Substitutions in a minibinder against an Lrp/AsnC family regulator

The target was an Lrp/AsnC family transcriptional regulator from the TACK group of archaea, possibly just one domain of the protein. Its site comprised an exposed strand, the tail following it and a neighbouring helix.

Target sequence: MKAAILVSMDSGKLSTITDEVKKIQGVKEAFAVAGRADIVAIVDSKDLKDIANVSLKIFGIGGVSACETLVEVPM

Starting binder, 82 residues: SPNSIIVPIFPIKRENLPDDKEEREEYRQEMKEEFDDMSDELELYAENEEVREFKEDYEDLRDYLVDNPDEMIDEVKEMRRQ

In the starting model, the binder's first strand paired with the target's backbone between Ser65 and Val73. Its second helix lay against the target helix running from Leu48 to Gly60. All structures and binding effects described here came from computation, and none from measurement. Each mutant was built on the running best and compared with it, and every substitution was in the binder.

The first mutant combined p.Ile6Leu and p.Lys13Ser, and it was predicted to bind better. On the binder's strand, Ile6 had rested against target Leu70 and Glu72, whereas leucine met only Glu72. Lys13 had merely grazed the target, while serine settled against target Ala66. A short side chain may have fitted more easily there, although neither substitution was tried alone. Both were carried forward.

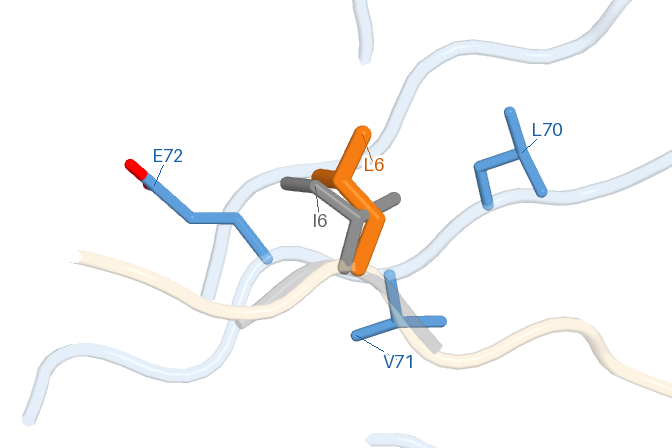
The p.Ile6Leu site with target Leu70, Val71 and Glu72, showing the old side chain in gray, the new one in orange and target residues in blue. The close-ups each come from a single predicted structure, whose polar contacts are dashed; a bond that most other predictions lack is treated as absent in the text.

With p.Ile5Met, the binder was predicted to bind worse. Both versions of this loop residue made a backbone hydrogen bond with target Val73 and packed against target Val73 and Met75, so the contacts did not explain the decline. Flexible methionine may have been costlier to hold in place than branched isoleucine. Ile5 was retained.

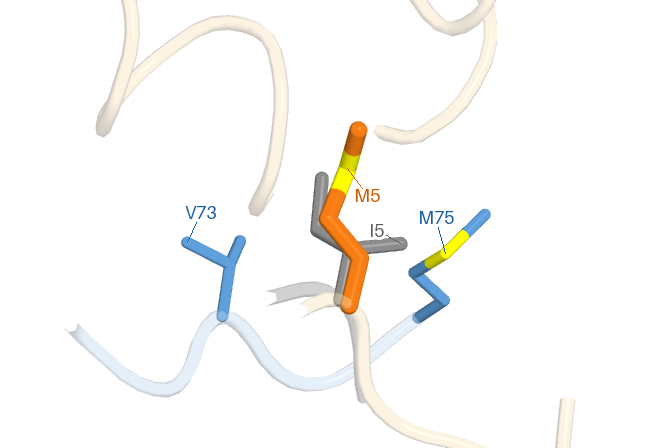
The p.Ile5Met substitution beside target Val73 and Met75.

The pair p.Asn3Trp and p.Leu6Phe was predicted to be harmful. Binder Asn3 had formed a backbone hydrogen bond with target Met75, but tryptophan found no lasting contact. Phenylalanine on the strand reached target Leu70 and Val71 as well as Glu72. That wider coverage may not have compensated for a looser hold on the target's tail, and the pair was dropped.

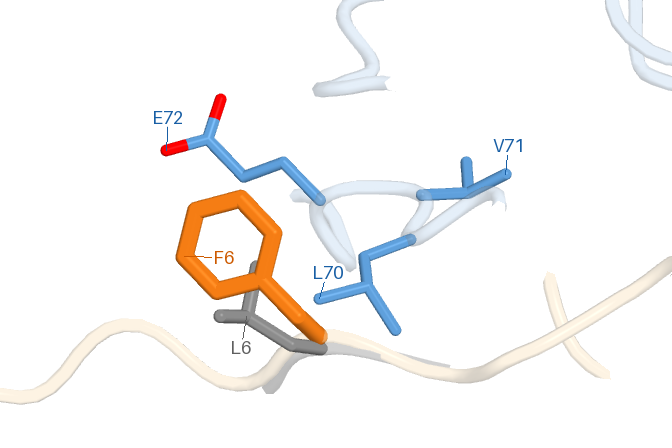
The p.Leu6Phe substitution with target Leu70, Val71 and Glu72.

Together, p.Tyr58Phe and p.Arg80Glu were predicted to be harmless but no improvement, leaving the running best unchanged. Both lay in the binder's second helix. Phenylalanine kept the tyrosine's contact with target Leu48, while glutamate lost the arginine's hydrogen bonds to the backbone of target Phe59 and Val64. Binder Arg14 gave up its salt bridge with target Asp10 and bonded to the Phe59 backbone instead, perhaps standing in for the missing arginine.

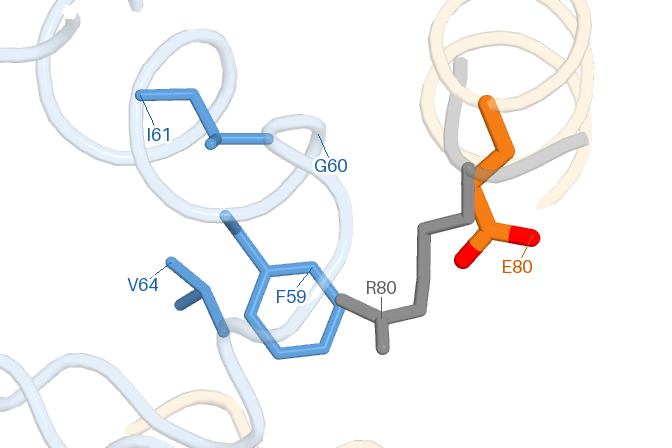
The p.Arg80Glu substitution near target Phe59, Gly60, Ile61 and Val64.

Next came p.Ser4Asn, which was predicted to bind worse and was set aside. In the binder's opening loop, Ser4 had both packed against and hydrogen-bonded to target Glu72. Asparagine held no stable contact, and binder Asn3 lost its backbone bond with target Met75. The larger amide apparently suited this spot poorly and loosened the loop.

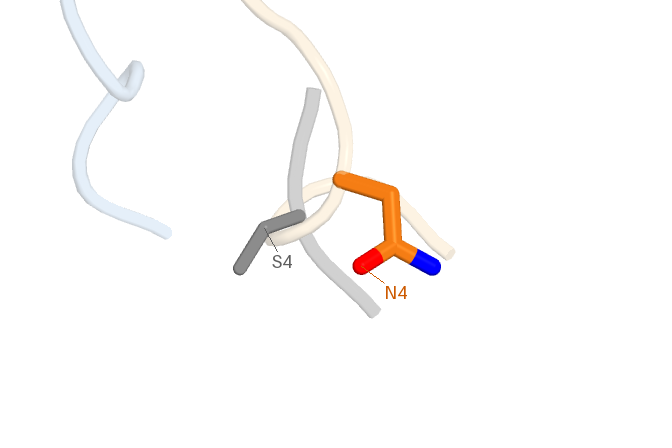
The p.Ser4Asn site, with the old binder laid onto the new pose and no target residue near enough to draw.

A mutant carrying p.Ile9Leu and p.Tyr58Glu was predicted to bind far worse. On the strand, leucine kept the isoleucine's packing against target Leu48, Thr69 and Val71 and its backbone bond with Thr69. On the helix, glutamate hardly reached target Leu48, which the tyrosine had covered. A charge beside this nonpolar patch could have been costly, as could the altered branching at binder position 9. The two effects could not be separated, and neither substitution was kept.

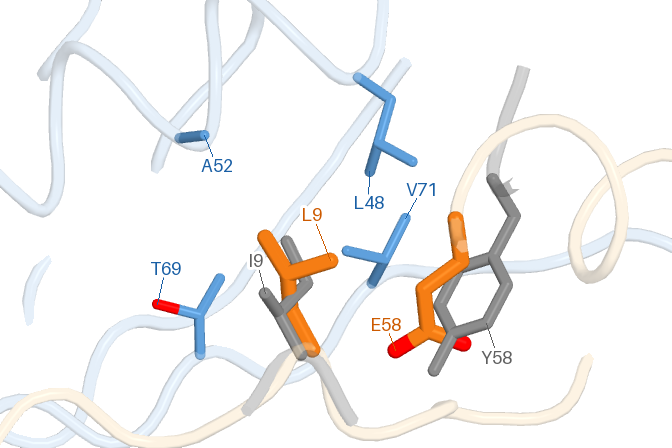
The p.Ile9Leu and p.Tyr58Glu substitutions with target Leu48, Ala52, Thr69 and Val71.

The adjacent strand substitutions p.Phe10Leu and p.Pro11Thr were predicted to be helpful. Phe10 had lacked a consistent contact, whereas leucine packed against target Ala52 and made a backbone hydrogen bond with target Thr69. Threonine, like the proline before it, only brushed target Cys67 and Glu68. Proline lacks a backbone NH and fits strands poorly, so its removal may have let the segment pair more regularly, though the leucine could also have been responsible. This mutant became the running best, even though binder Tyr58 no longer packed against target Leu48.

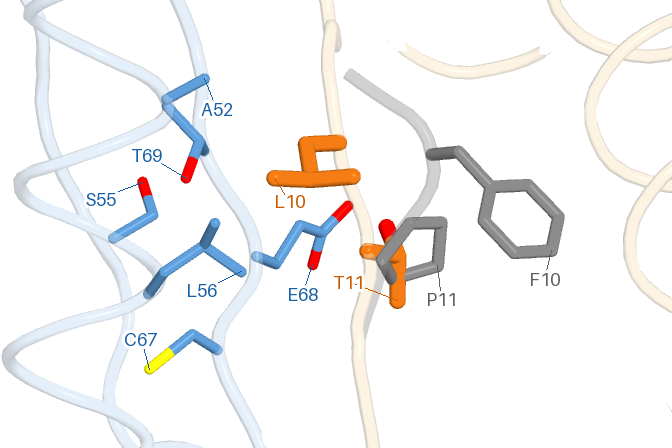
The p.Phe10Leu and p.Pro11Thr substitutions with target Ala52, Ser55, Leu56, Cys67, Glu68 and Thr69.

For p.Ser4Thr, the binder was predicted to bind about as well as before, and serine stayed. Threonine still packed against target Glu72 but lost the hydrogen bond. Taken with the asparagine result, this suggested that keeping a small residue against Glu72 mattered more than that particular bond.

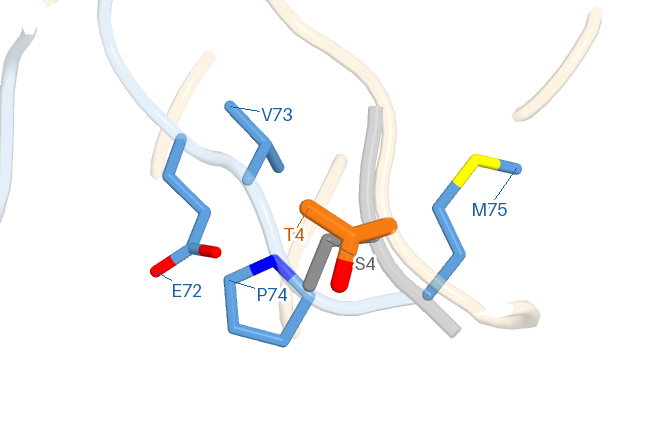
The p.Ser4Thr substitution beside target Glu72, Val73, Pro74 and Met75.

Combining p.Phe54Leu with p.Tyr64His in the second helix was predicted to be very harmful. Phe54 had spanned target Leu48, Val71 and Val73, and the smaller leucine no longer reached Val71. Histidine preserved the tyrosine's contact with target Lys49, while binder Leu61 slipped off target Leu48. An underfilled hydrophobic patch was a plausible cause, although the histidine could have contributed. Both were discarded.

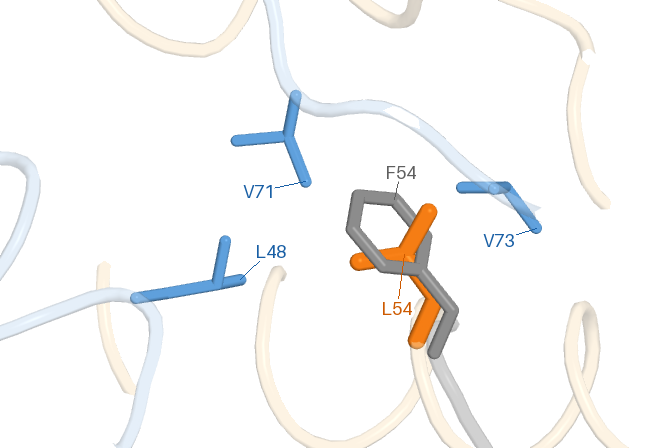
The p.Phe54Leu substitution with target Leu48, Val71 and Val73.

The single substitution p.Pro69Leu yielded a mutant that was predicted to bind better. Neither residue made steady contact with the target from this position in the second helix, so the effect was presumably indirect, perhaps through a more stable helix without the proline. Binder Ile9 gained packing against target Ala52, and binder Leu10 moved from there to target Leu56. Binder Asn3 and Asn48 lost their hydrogen bonds to the target Met75 backbone. The leucine was carried forward.

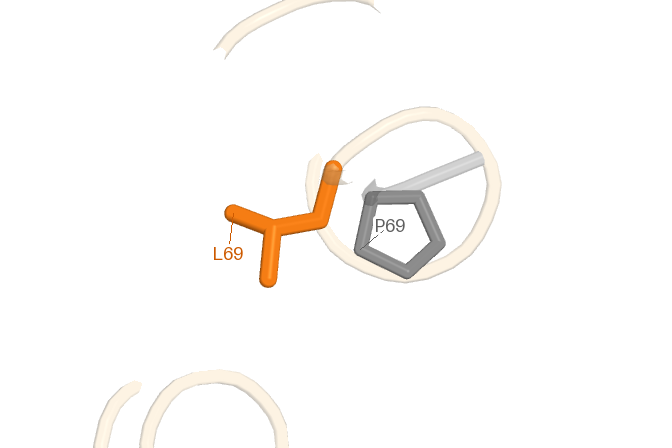
The p.Pro69Leu site, with no target residue close enough to be drawn.

With p.Ile12Ser and p.Phe54Tyr, the binder was predicted to bind much worse, and the running best stood. Serine kept the strand's backbone bond with target Cys67 and still touched target Phe59, but offered it far less nonpolar surface than isoleucine had. Tyrosine retained the phenylalanine's contacts with target Leu48, Val71 and Val73, losing that with Pro74. Each substitution put a hydroxyl into hydrophobic surroundings, and either might have carried the penalty.

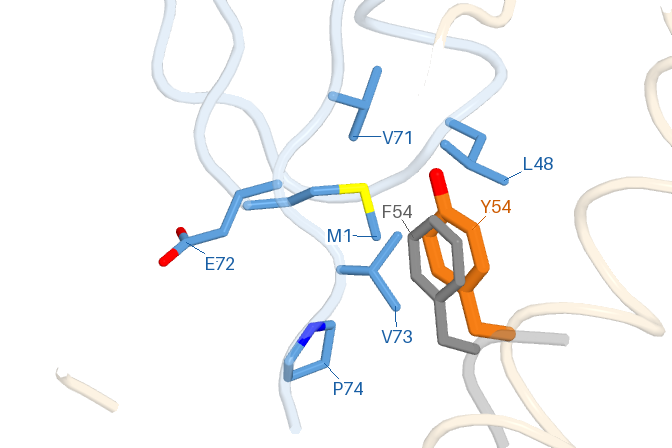
The p.Phe54Tyr substitution with target Met1, Leu48, Val71, Glu72, Val73 and Pro74.

On its own, p.Ser13Ile was predicted to be harmful. Serine had sat against target Ala66, while isoleucine only skimmed target Phe59, Ser65 and Ala66, much as the original lysine had. This end of the strand seemed to favor a small side chain, and Ser13 remained.

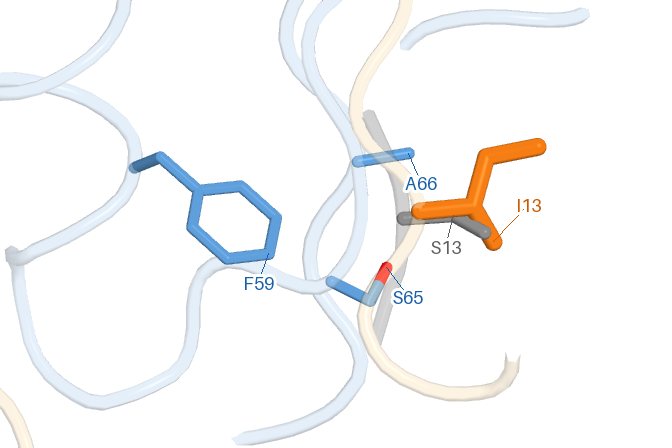
The p.Ser13Ile substitution near target Phe59, Ser65 and Ala66.

The p.Met79Glu mutant was predicted to bind much like the running best and was not adopted. Near the end of the second helix, methionine had packed against target Lys57 and Gly60. Glutamate made only glancing contact with Gly60 and formed no salt bridge with the lysine. The methionine's packing therefore appeared to contribute little.

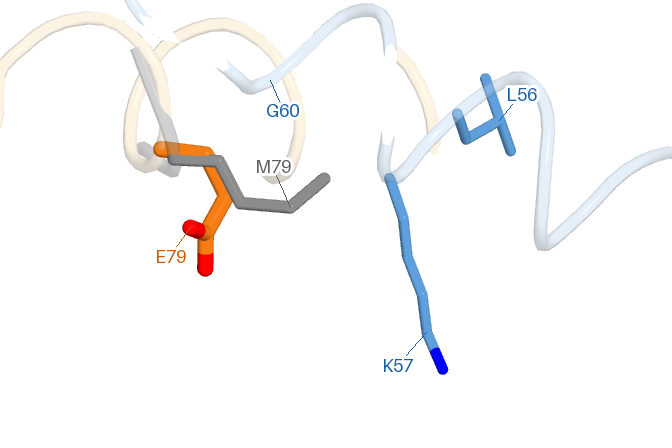
The p.Met79Glu substitution with target Leu56, Lys57 and Gly60.

The loop substitution p.Asn48Ser was predicted to be harmless, with no gain. By then binder Asn48 had only a faint contact with target Met75, and serine had no steady one, so there was probably little to lose. The asparagine was left in place.

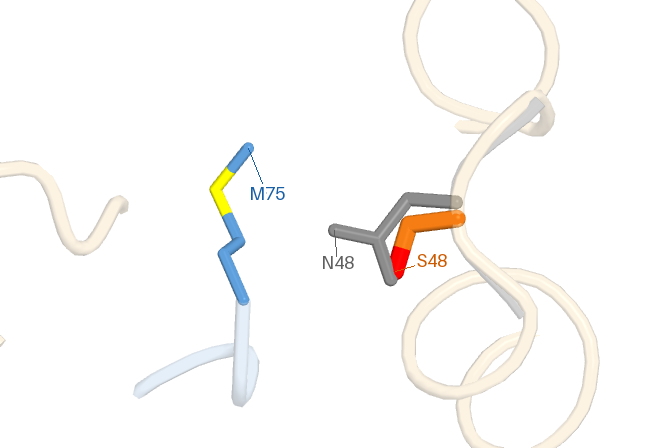
The p.Asn48Ser substitution near target Met75.

Introducing p.Leu10Arg gave a mutant predicted to bind worse, which was not kept. Leucine had packed against target Leu56 and made a backbone bond with target Thr69, and arginine maintained neither. Binder Thr11 picked up contacts with target Ala52 and Ser55, while binder Ile12 left target Phe59. A long, charged side chain probably could not settle against the nonpolar helix face and disturbed the strand.

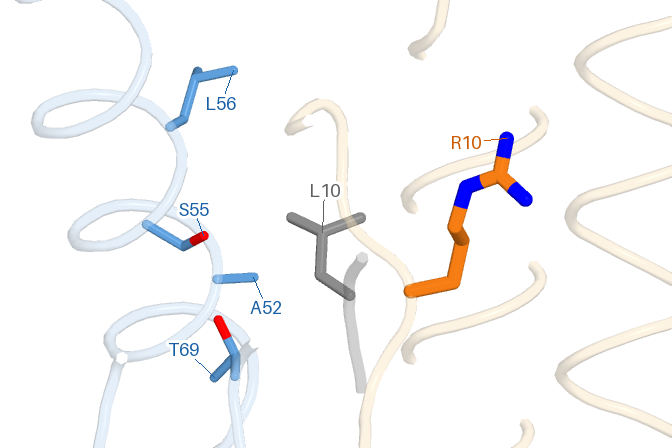
The p.Leu10Arg substitution with target Ala52, Ser55, Leu56 and Thr69.

The substitution p.Phe54Lys was predicted to be severely harmful and was rejected. Of the phenylalanine's contacts with target Leu48, Val71, Val73 and Pro74, lysine kept only Val73. Binder Ile9 also came away from target Ile51 and Ala52. This mutant isolated binder position 54 and supported the inference that the patch called for a broad, nonpolar ring.

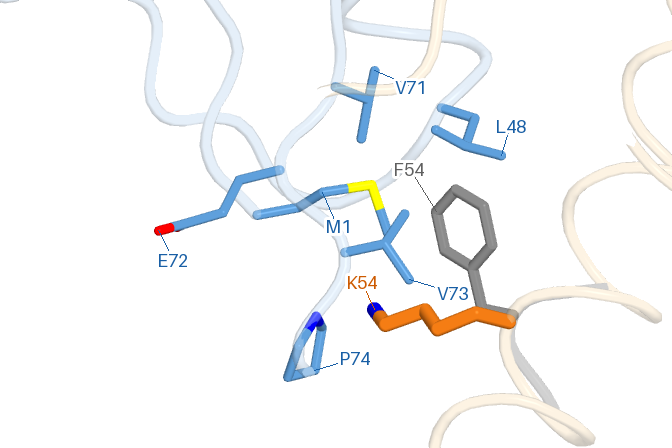
The p.Phe54Lys substitution with target Met1, Leu48, Val71, Glu72, Val73 and Pro74.

The best design overall carried p.Ile6Leu, p.Phe10Leu, p.Pro11Thr, p.Lys13Ser and p.Pro69Leu. It was predicted to bind far better than the starting binder, with a confidently modelled interface.

Final sequence: SPNSILVPILTISRENLPDDKEEREEYRQEMKEEFDDMSDELELYAENEEVREFKEDYEDLRDYLVDNLDEMIDEVKEMRRQ

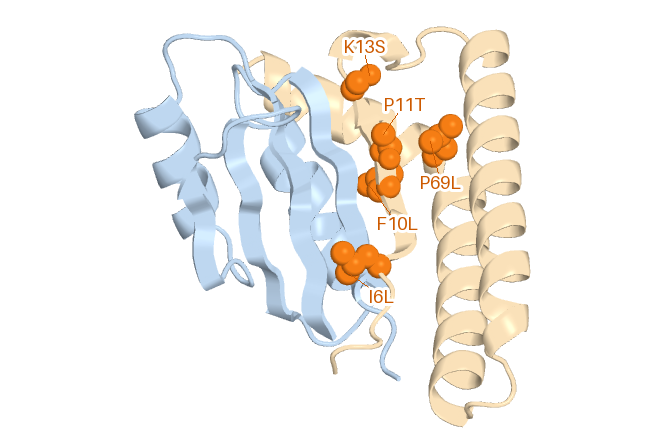
The whole final complex, with the target in pale blue, the binder in pale orange and side chains that differ from the start as orange spheres.

Overall, the predictions favored a binder strand that paired with the target's backbone at Ser65, Cys67, Thr69, Val71 and Val73, with nonpolar side chains covering the adjacent helix. Binder Phe54 was the clearest requirement, spanning target Leu48, Val71, Val73 and Pro74, and every mutant that replaced it was predicted to bind far worse. The models also favored binder Ile5 against target Val73 and Met75, and binder Leu10 against target Leu56. Binder Ile9, beside target Ile51 and Ala52, and binder Ile12, on target Phe59, looked worth keeping, though each was changed only in a pair.

Small side chains were preferred at binder position 4, against target Glu72, and position 13, against target Ala66. Binder positions 48, 79 and 80 tolerated change, the last within a paired substitution. The predictions argued against charge at binder positions 10 and 54, and more tentatively against charge at 58 and hydroxyls at 12 and 54. They also favored replacing the binder's proline at 69 and possibly the one at 11.